Substitutions in a minibinder against C2-DOMAIN ABA-RELATED 4

The target is the rosid protein C2-DOMAIN ABA-RELATED 4: MTTACPARTSSLMDDLLGLLRIRIKRGVNLAVRDISSSDPYVVVKMGKQKLKTRVINKDVNPEWNEDLTLSVTDSNLTVLLTVYDHDMFSKDDKMGDAEFEIKPYIEALRMQLDGLPSGTIVTTVKPSRRNCLAEESRVTWVDGKLVQDLVLRLRHVECGEVEAQLQWIDLPGSKGL

The starting minibinder: SRAALERYLKRWKEVLADIKEMLGIHQRFNRHIGGEPDNDGDIAFSQSLVKIYQRMIRETEEALAQ

Backbone model:
């Protein structure tokens, strides 16, 4: 039943819902910040957590396909995503930012999903004035895992989108969902 | 039960592998990403998770050995 006996003395595990894996798939039509191109990378922040992708040199349609994993203690948090143009000798310029809430994904994870066929769309999040979605975002049951696909329109910049995917990692012994 | 412990052990090892890969990525990028000063908080958090799951694995293995 319980595997949390030693972990009862750790406050880290008591409030931890699980881990959110954010796959930063690619940038699309990112803004040019150098004369001929940009060297983009992505920073994500949620609460006090901050993670970064690698830099891709001279590509405004970079394909990072890189997983960034965040701990989740609160389903009401917002992920802030910022794209930077890397410059080895000066401060990196911003290439736009976006944000999204994790609550719809967490609420979908709490549904009873056992037995659903692979490919089932569990819920969707529609674009609105209050979010950065460039298109409808689907939360889909795929081979025993719930994934959410996101296309985020970057703000404070003339162009650019970032495509990402959310996955969840259960942590046995934690509070859980 | 023994069967439940074996299932948890397998799952904990899978999770630990994911956390170790993440830790390694953050350590590598912390040394190579210009313009951002450090990743120390995220590294420390990931290291804490590694330690917790390593301890759980050891305790579960000890329980299975009894």
């Amino acid at each position: 039943m319980t595997t949390a006996c030693p972990a009862r003395t750790s406050s880290l595990m008591d409030d931890l819902l699980g881990l959110l894996r954010i796959r930063i798939k690619r940038g699309v039509n990112l803004a040019v910040r150098d004369i001929s191109s940009s060297d983009p990378y992505v920073v994500v922040k949620m609460g006090k957590q901050k993670l970064k992708t690698r830099v891709i040199n001279k590509d405004v349609n970079p394909e990072w396909n890189e997983d960034l994993t965040l701990s989740v203690t609160d389903s009401n948090l917002t992920v802030l995503l910022t794209v930077y143009d890397h410059d080895m000798f000066s401060k990196d310029d911003k290439m736009g930012d976006a944000e999204f809430e994790i609550k719809p994904y967490i609420e979908a994870l709490r549904m009873q999903l056992d037995g659903l066929p692979s490919g089932t769309i569990v819920t969707t999040v529609k674009p609105s004035r209050r979010n950065c979605l460039a298109e409808e975002s689907r939360v889909t049951w795929v081979d025993g895992k719930l994934v959410q696909d996101l296309v985020l329109r970057l703000r404070h910049v003339e162009c650019g989108e970032v495509e990402a995917q959310l996955q969840w990692i259960d942590l046995p012994g934690s509070k859980g969902l | 039960s023994r069967a439940a412990l074996e299932r948890y052990l397998k799952r904990w090892k899978e999770v630990l592998a994911d956390i170790k890969e993440m830790l390694g990525i953050h350590q590598r990028f912390n040394r190579h990403i210009g313009g951002e000063p450090d990743n120390d908080g995220d590294i420390a958090f990931s290291q804490s998770l590694v330690k917790i799951y390593q301890r759980m694995i050891r305790e579960t293995e000890e329980a299975l050995a009894q």

All structures and binding changes here are computed predictions, not laboratory measurements.

Step 1. The substitution is L to E at position 49, in helix 2, where leucine grazes target L12, L16 and L19. The variant is predicted to be a far worse binder than the starting design, which remains the running best. It cannot be placed reliably, probably because a charge is costly to bury among leucines.

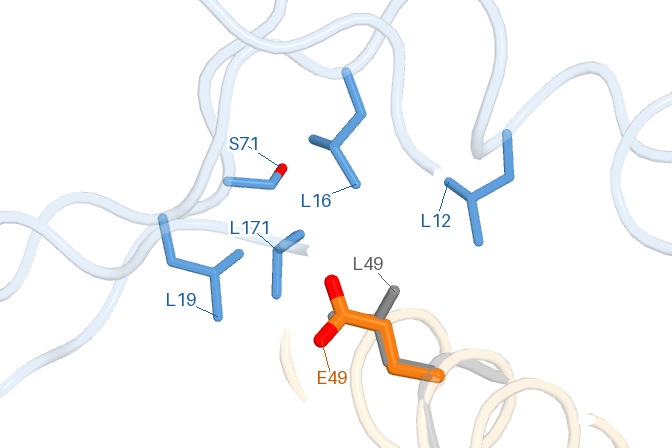
L to E at position 49, overlaid on the earlier pose, with the old side chain gray, the new orange, and target residues including L12, L16 and L19 blue. Each close-up shows one of several predicted models, with close polar atoms joined by dashes; the text counts only contacts that most of the models share.

Step 2. I to L at position 19 accompanies M to F at position 22, in helix 1, where the originals touch target L19 and T69, respectively. Predicted affinity sinks far below the running best, and no dependable pose emerges. Both sites stay hydrophobic, suggesting a problem of shape at either or both.

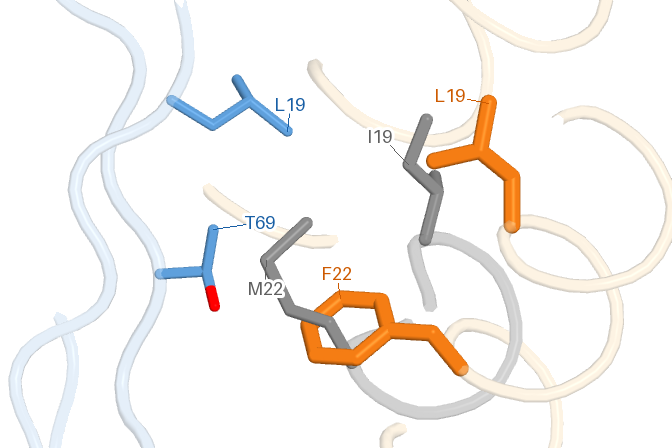
I to L at position 19 and M to F at position 22, with target L19 and T69.

Step 3. V to M at position 15 replaces a helix 1 valine resting against target I169. The variant is expected to associate far less readily than the running best. Its placement is uncertain; the longer methionine may lack room.

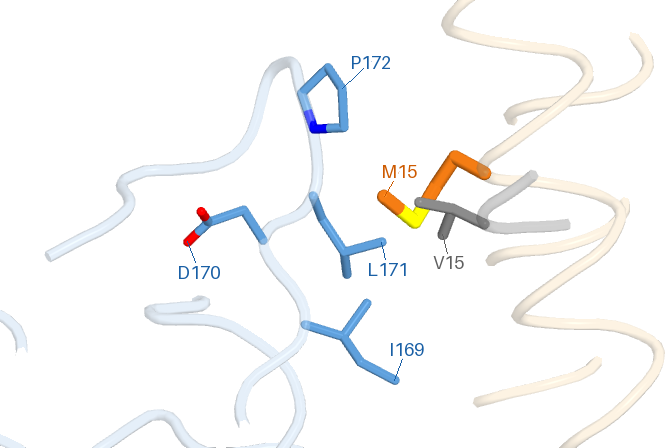
V to M at position 15, with target I169 through P172.

Step 4. R to K at position 11 joins H to W at position 26, replacing helix 1 residues that meet target P172 and L51, respectively. The variant is modelled as a far worse binder than the running best, with no reliable pose. Tryptophan's bulk or lysine's shorter reach could be responsible.

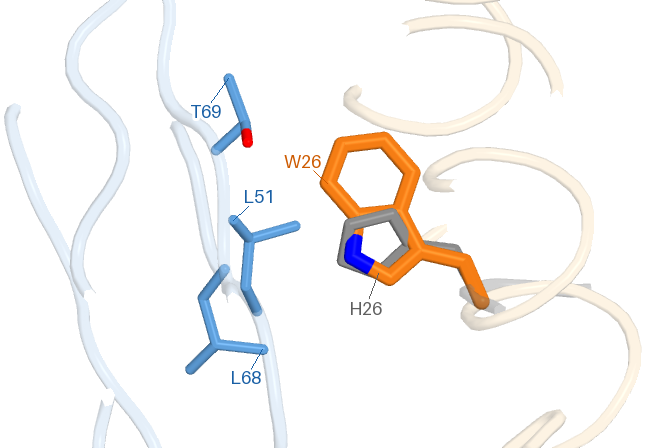
H to W at position 26, overlaid on the earlier pose, with target L51, L68 and T69.

Step 5. W to L at position 12 accompanies H to F at position 26; the old helix 1 residues touch target P172 and L51, respectively. Predicted affinity rises far above the running best, and both substitutions are carried forward. The leucine retains target P172, while F26 reaches target Q49 as well as L51. Binder Y53 gains packing against target P172, and binder F45 leaves target S71. Phenylalanine plausibly suits the nonpolar L51 better than histidine, although neither substitution is isolated.

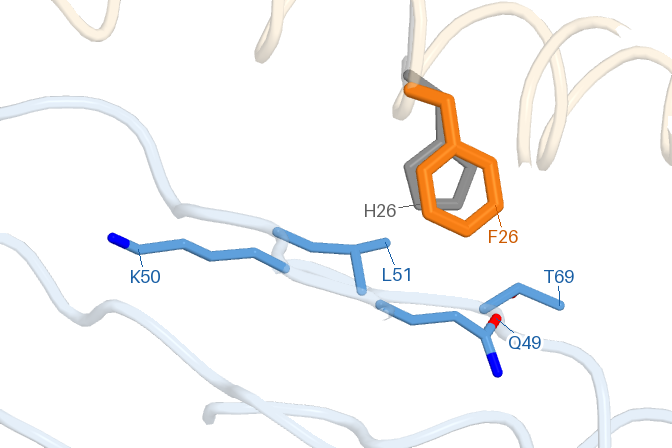
H to F at position 26, in the new pose, with target Q49 and L51.

Step 6. I to V at position 52 shortens a helix 2 residue touching target L12 and M13. The variant is predicted to associate about as readily as the running best, and is not kept. Valine makes no consistent contact, so this packing seems to contribute little.

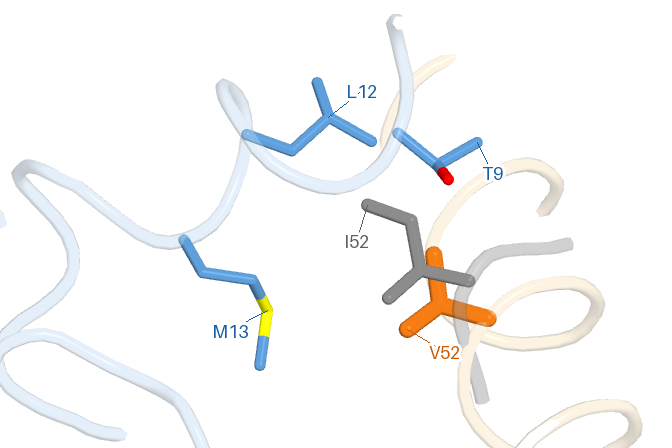
I to V at position 52, with target T9, L12 and M13.

Step 7. I to F at position 19 joins F to Y at position 26. The isoleucine lies against target L171, and the existing phenylalanine against target Q49 and L51. The variant is computed to be a far worse binder than the running best and cannot be positioned reliably. Crowding at position 19 or burial of tyrosine's hydroxyl might explain this.

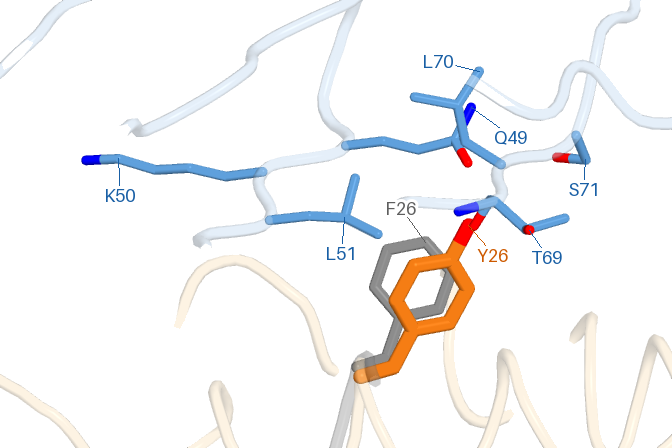
F to Y at position 26, overlaid on the earlier pose, with target Q49, L51 and T69.

Step 8. M to A at position 22 trims a side chain spanning target L19, T69, L70 and S71. Predicted affinity falls below the running best. Alanine keeps only T69, and binder I25, F26 and R28 also lose contacts, suggesting that methionine helps seat this stretch of helix 1.

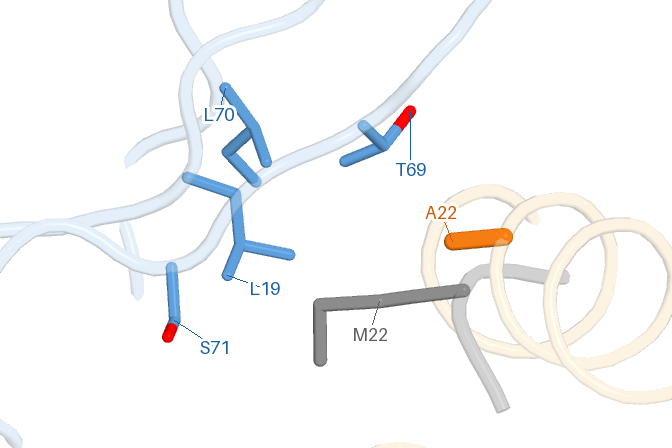
M to A at position 22, with target L19, T69, L70 and S71.

Step 9. M to V at position 56 alters a helix 2 residue that brushes target P172 and G173. The variant is expected to associate less readily than the running best. Valine meets target A4, and binder L49 takes over from binder I52 against target M13. These contacts do not clearly explain the decline.

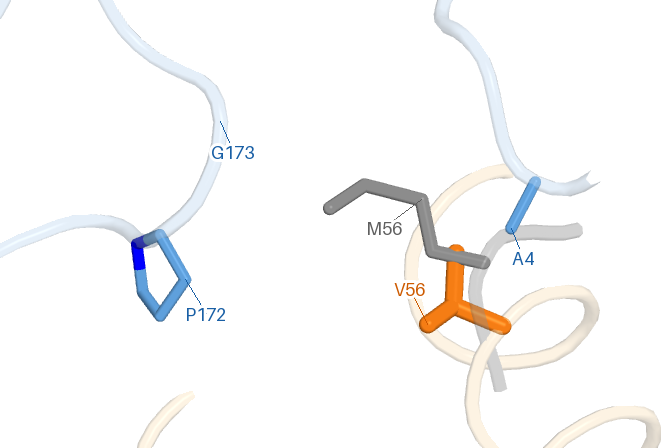
M to V at position 56, with target A4, P172 and G173.

Step 10. M to I at position 22 replaces the methionine lying across target L19 and T69 through S71. The variant is predicted to be a worse binder than the running best. Isoleucine reaches only T69, the pose moves, and binder E21 loses its salt bridge to target R21. A shorter, branched side chain apparently cannot reproduce methionine's fit.

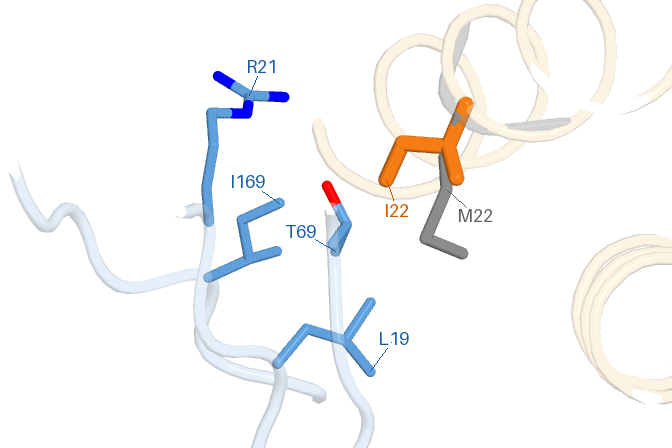
M to I at position 22, in the new pose, with target L19, R21 and T69.

Step 11. R to S at position 28, in helix 1, accompanies E to W at position 36, in the loop. The arginine hydrogen-bonds to the target K52 backbone and pairs with target E66; the glutamate has no steady partner. Computed affinity drops below the running best. Tryptophan meets target K50, but serine makes no lasting contact and binder I25 leaves target L68. Losing arginine's polar interactions may outweigh the added packing.

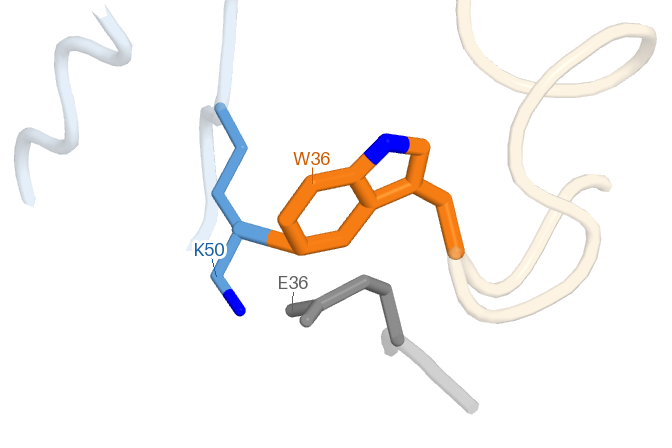
E to W at position 36, in the new pose, with target K50.

Step 12. E to D at position 36 shortens that unpartnered loop residue while preserving its charge. The variant is predicted to associate more readily than the running best, and is carried forward. Aspartate also lacks a steady contact, though binder H32 now touches target Y41. The effect may be indirect, through loop shape.

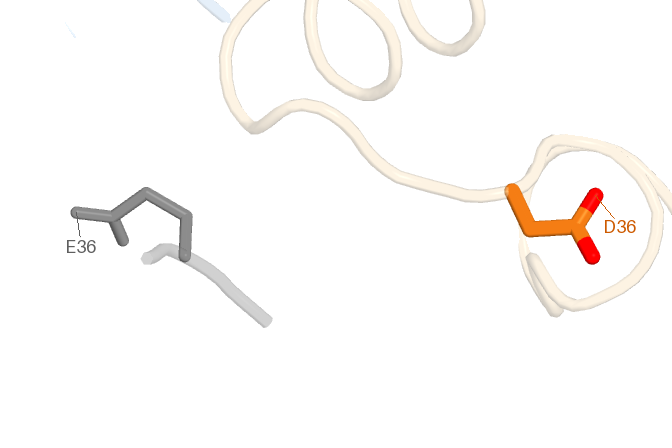
E to D at position 36, in the new pose, with no target residue near enough to draw.

Step 13. D to W at position 18 replaces a helix 1 aspartate that forms a salt bridge with target R21 and touches target I169. The variant is modelled as a worse binder than the running best. Tryptophan retains only I169, making the lost charge pair the likely cause.

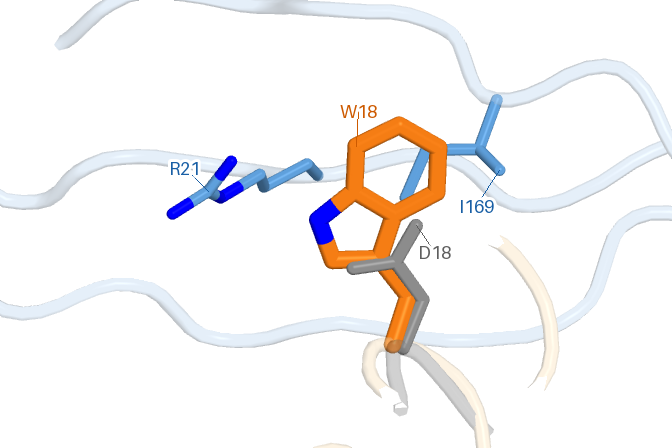
D to W at position 18, with target R21 and I169.

Step 14. D to W at position 18 joins D to Q at position 42. The first aspartate engages target R21 and I169; the second, in helix 2, touches target Q49. Predicted affinity sinks far below the running best. Tryptophan contacts both former partners without a salt bridge, while glutamine meets target L51 and hydrogen-bonds to the target T69 backbone. The binder shifts, and its M22 and I25 lose packing. Comparison with step 13 suggests that glutamine adds to the penalty.

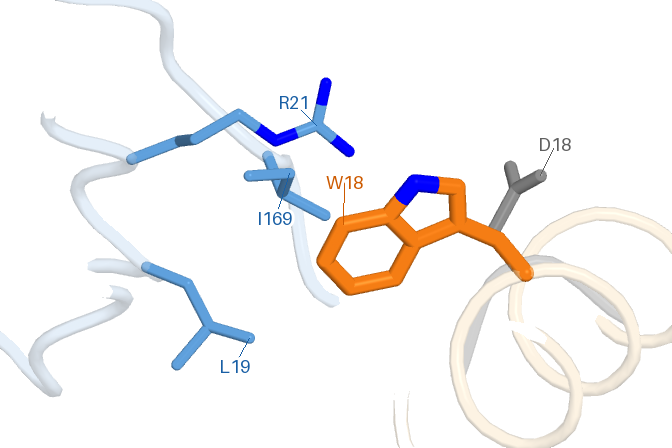
D to W at position 18, in the new pose, with target L19, R21 and I169.

Step 15. H to D at position 32 accompanies I to M at position 33, late in helix 1. The histidine touches target Y41 and K52; the isoleucine has no stable contact. The variant is expected to associate more readily than the running best, and both substitutions are kept. Both new residues lie against target K52, with D32 forming a salt bridge, and binder D36 now pairs with target K50. Charge complementarity probably helps, though methionine's share cannot be separated.

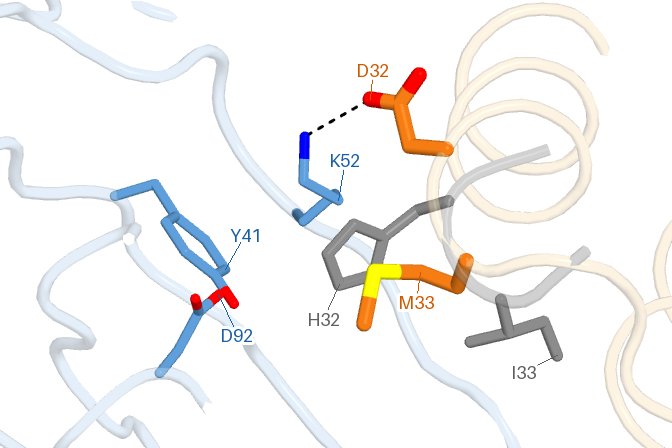
H to D at position 32 and I to M at position 33, with target Y41, K52 and D92.

The overall best design carries L12, F26, D32, M33 and D36, and is predicted to bind far better than the start, with a confidently modelled interface: SRAALERYLKRLKEVLADIKEMLGIFQRFNRDMGGDPDNDGDIAFSQSLVKIYQRMIRETEEALAQ

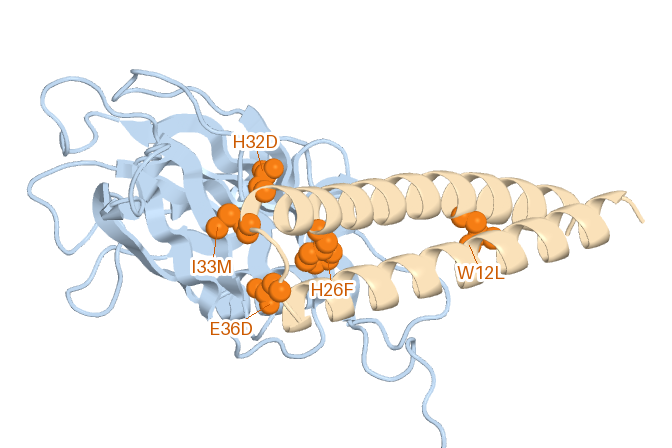
The final complex, with the target pale blue, the binder pale orange, and substituted side chains as orange spheres.

The predictions favor a closely fitted hydrophobic face on helix 1: flexible M22 across target L19 and T69 through S71, and I25, F26 and F29 around target L51. Aliphatic binder L12, V15 and I19 cover target L171 and P172. From helix 2, F45, L49 and Y53 meet the patch formed by target L12, M13 and L16.

Around this core, they favor complementary charges: binder D18 and E21 for target R21, binder R28 for target E66, and binder D32 and D36 for target K52 and K50. On the binder, they disfavor glutamate at position 49, methionine at 15, shorter side chains at 22 or 56, and tryptophan at 18. Phenylalanine at 19 or 22, tryptophan or tyrosine at 26, serine at 28 and glutamine at 42 also look best avoided, although each appears only alongside another substitution.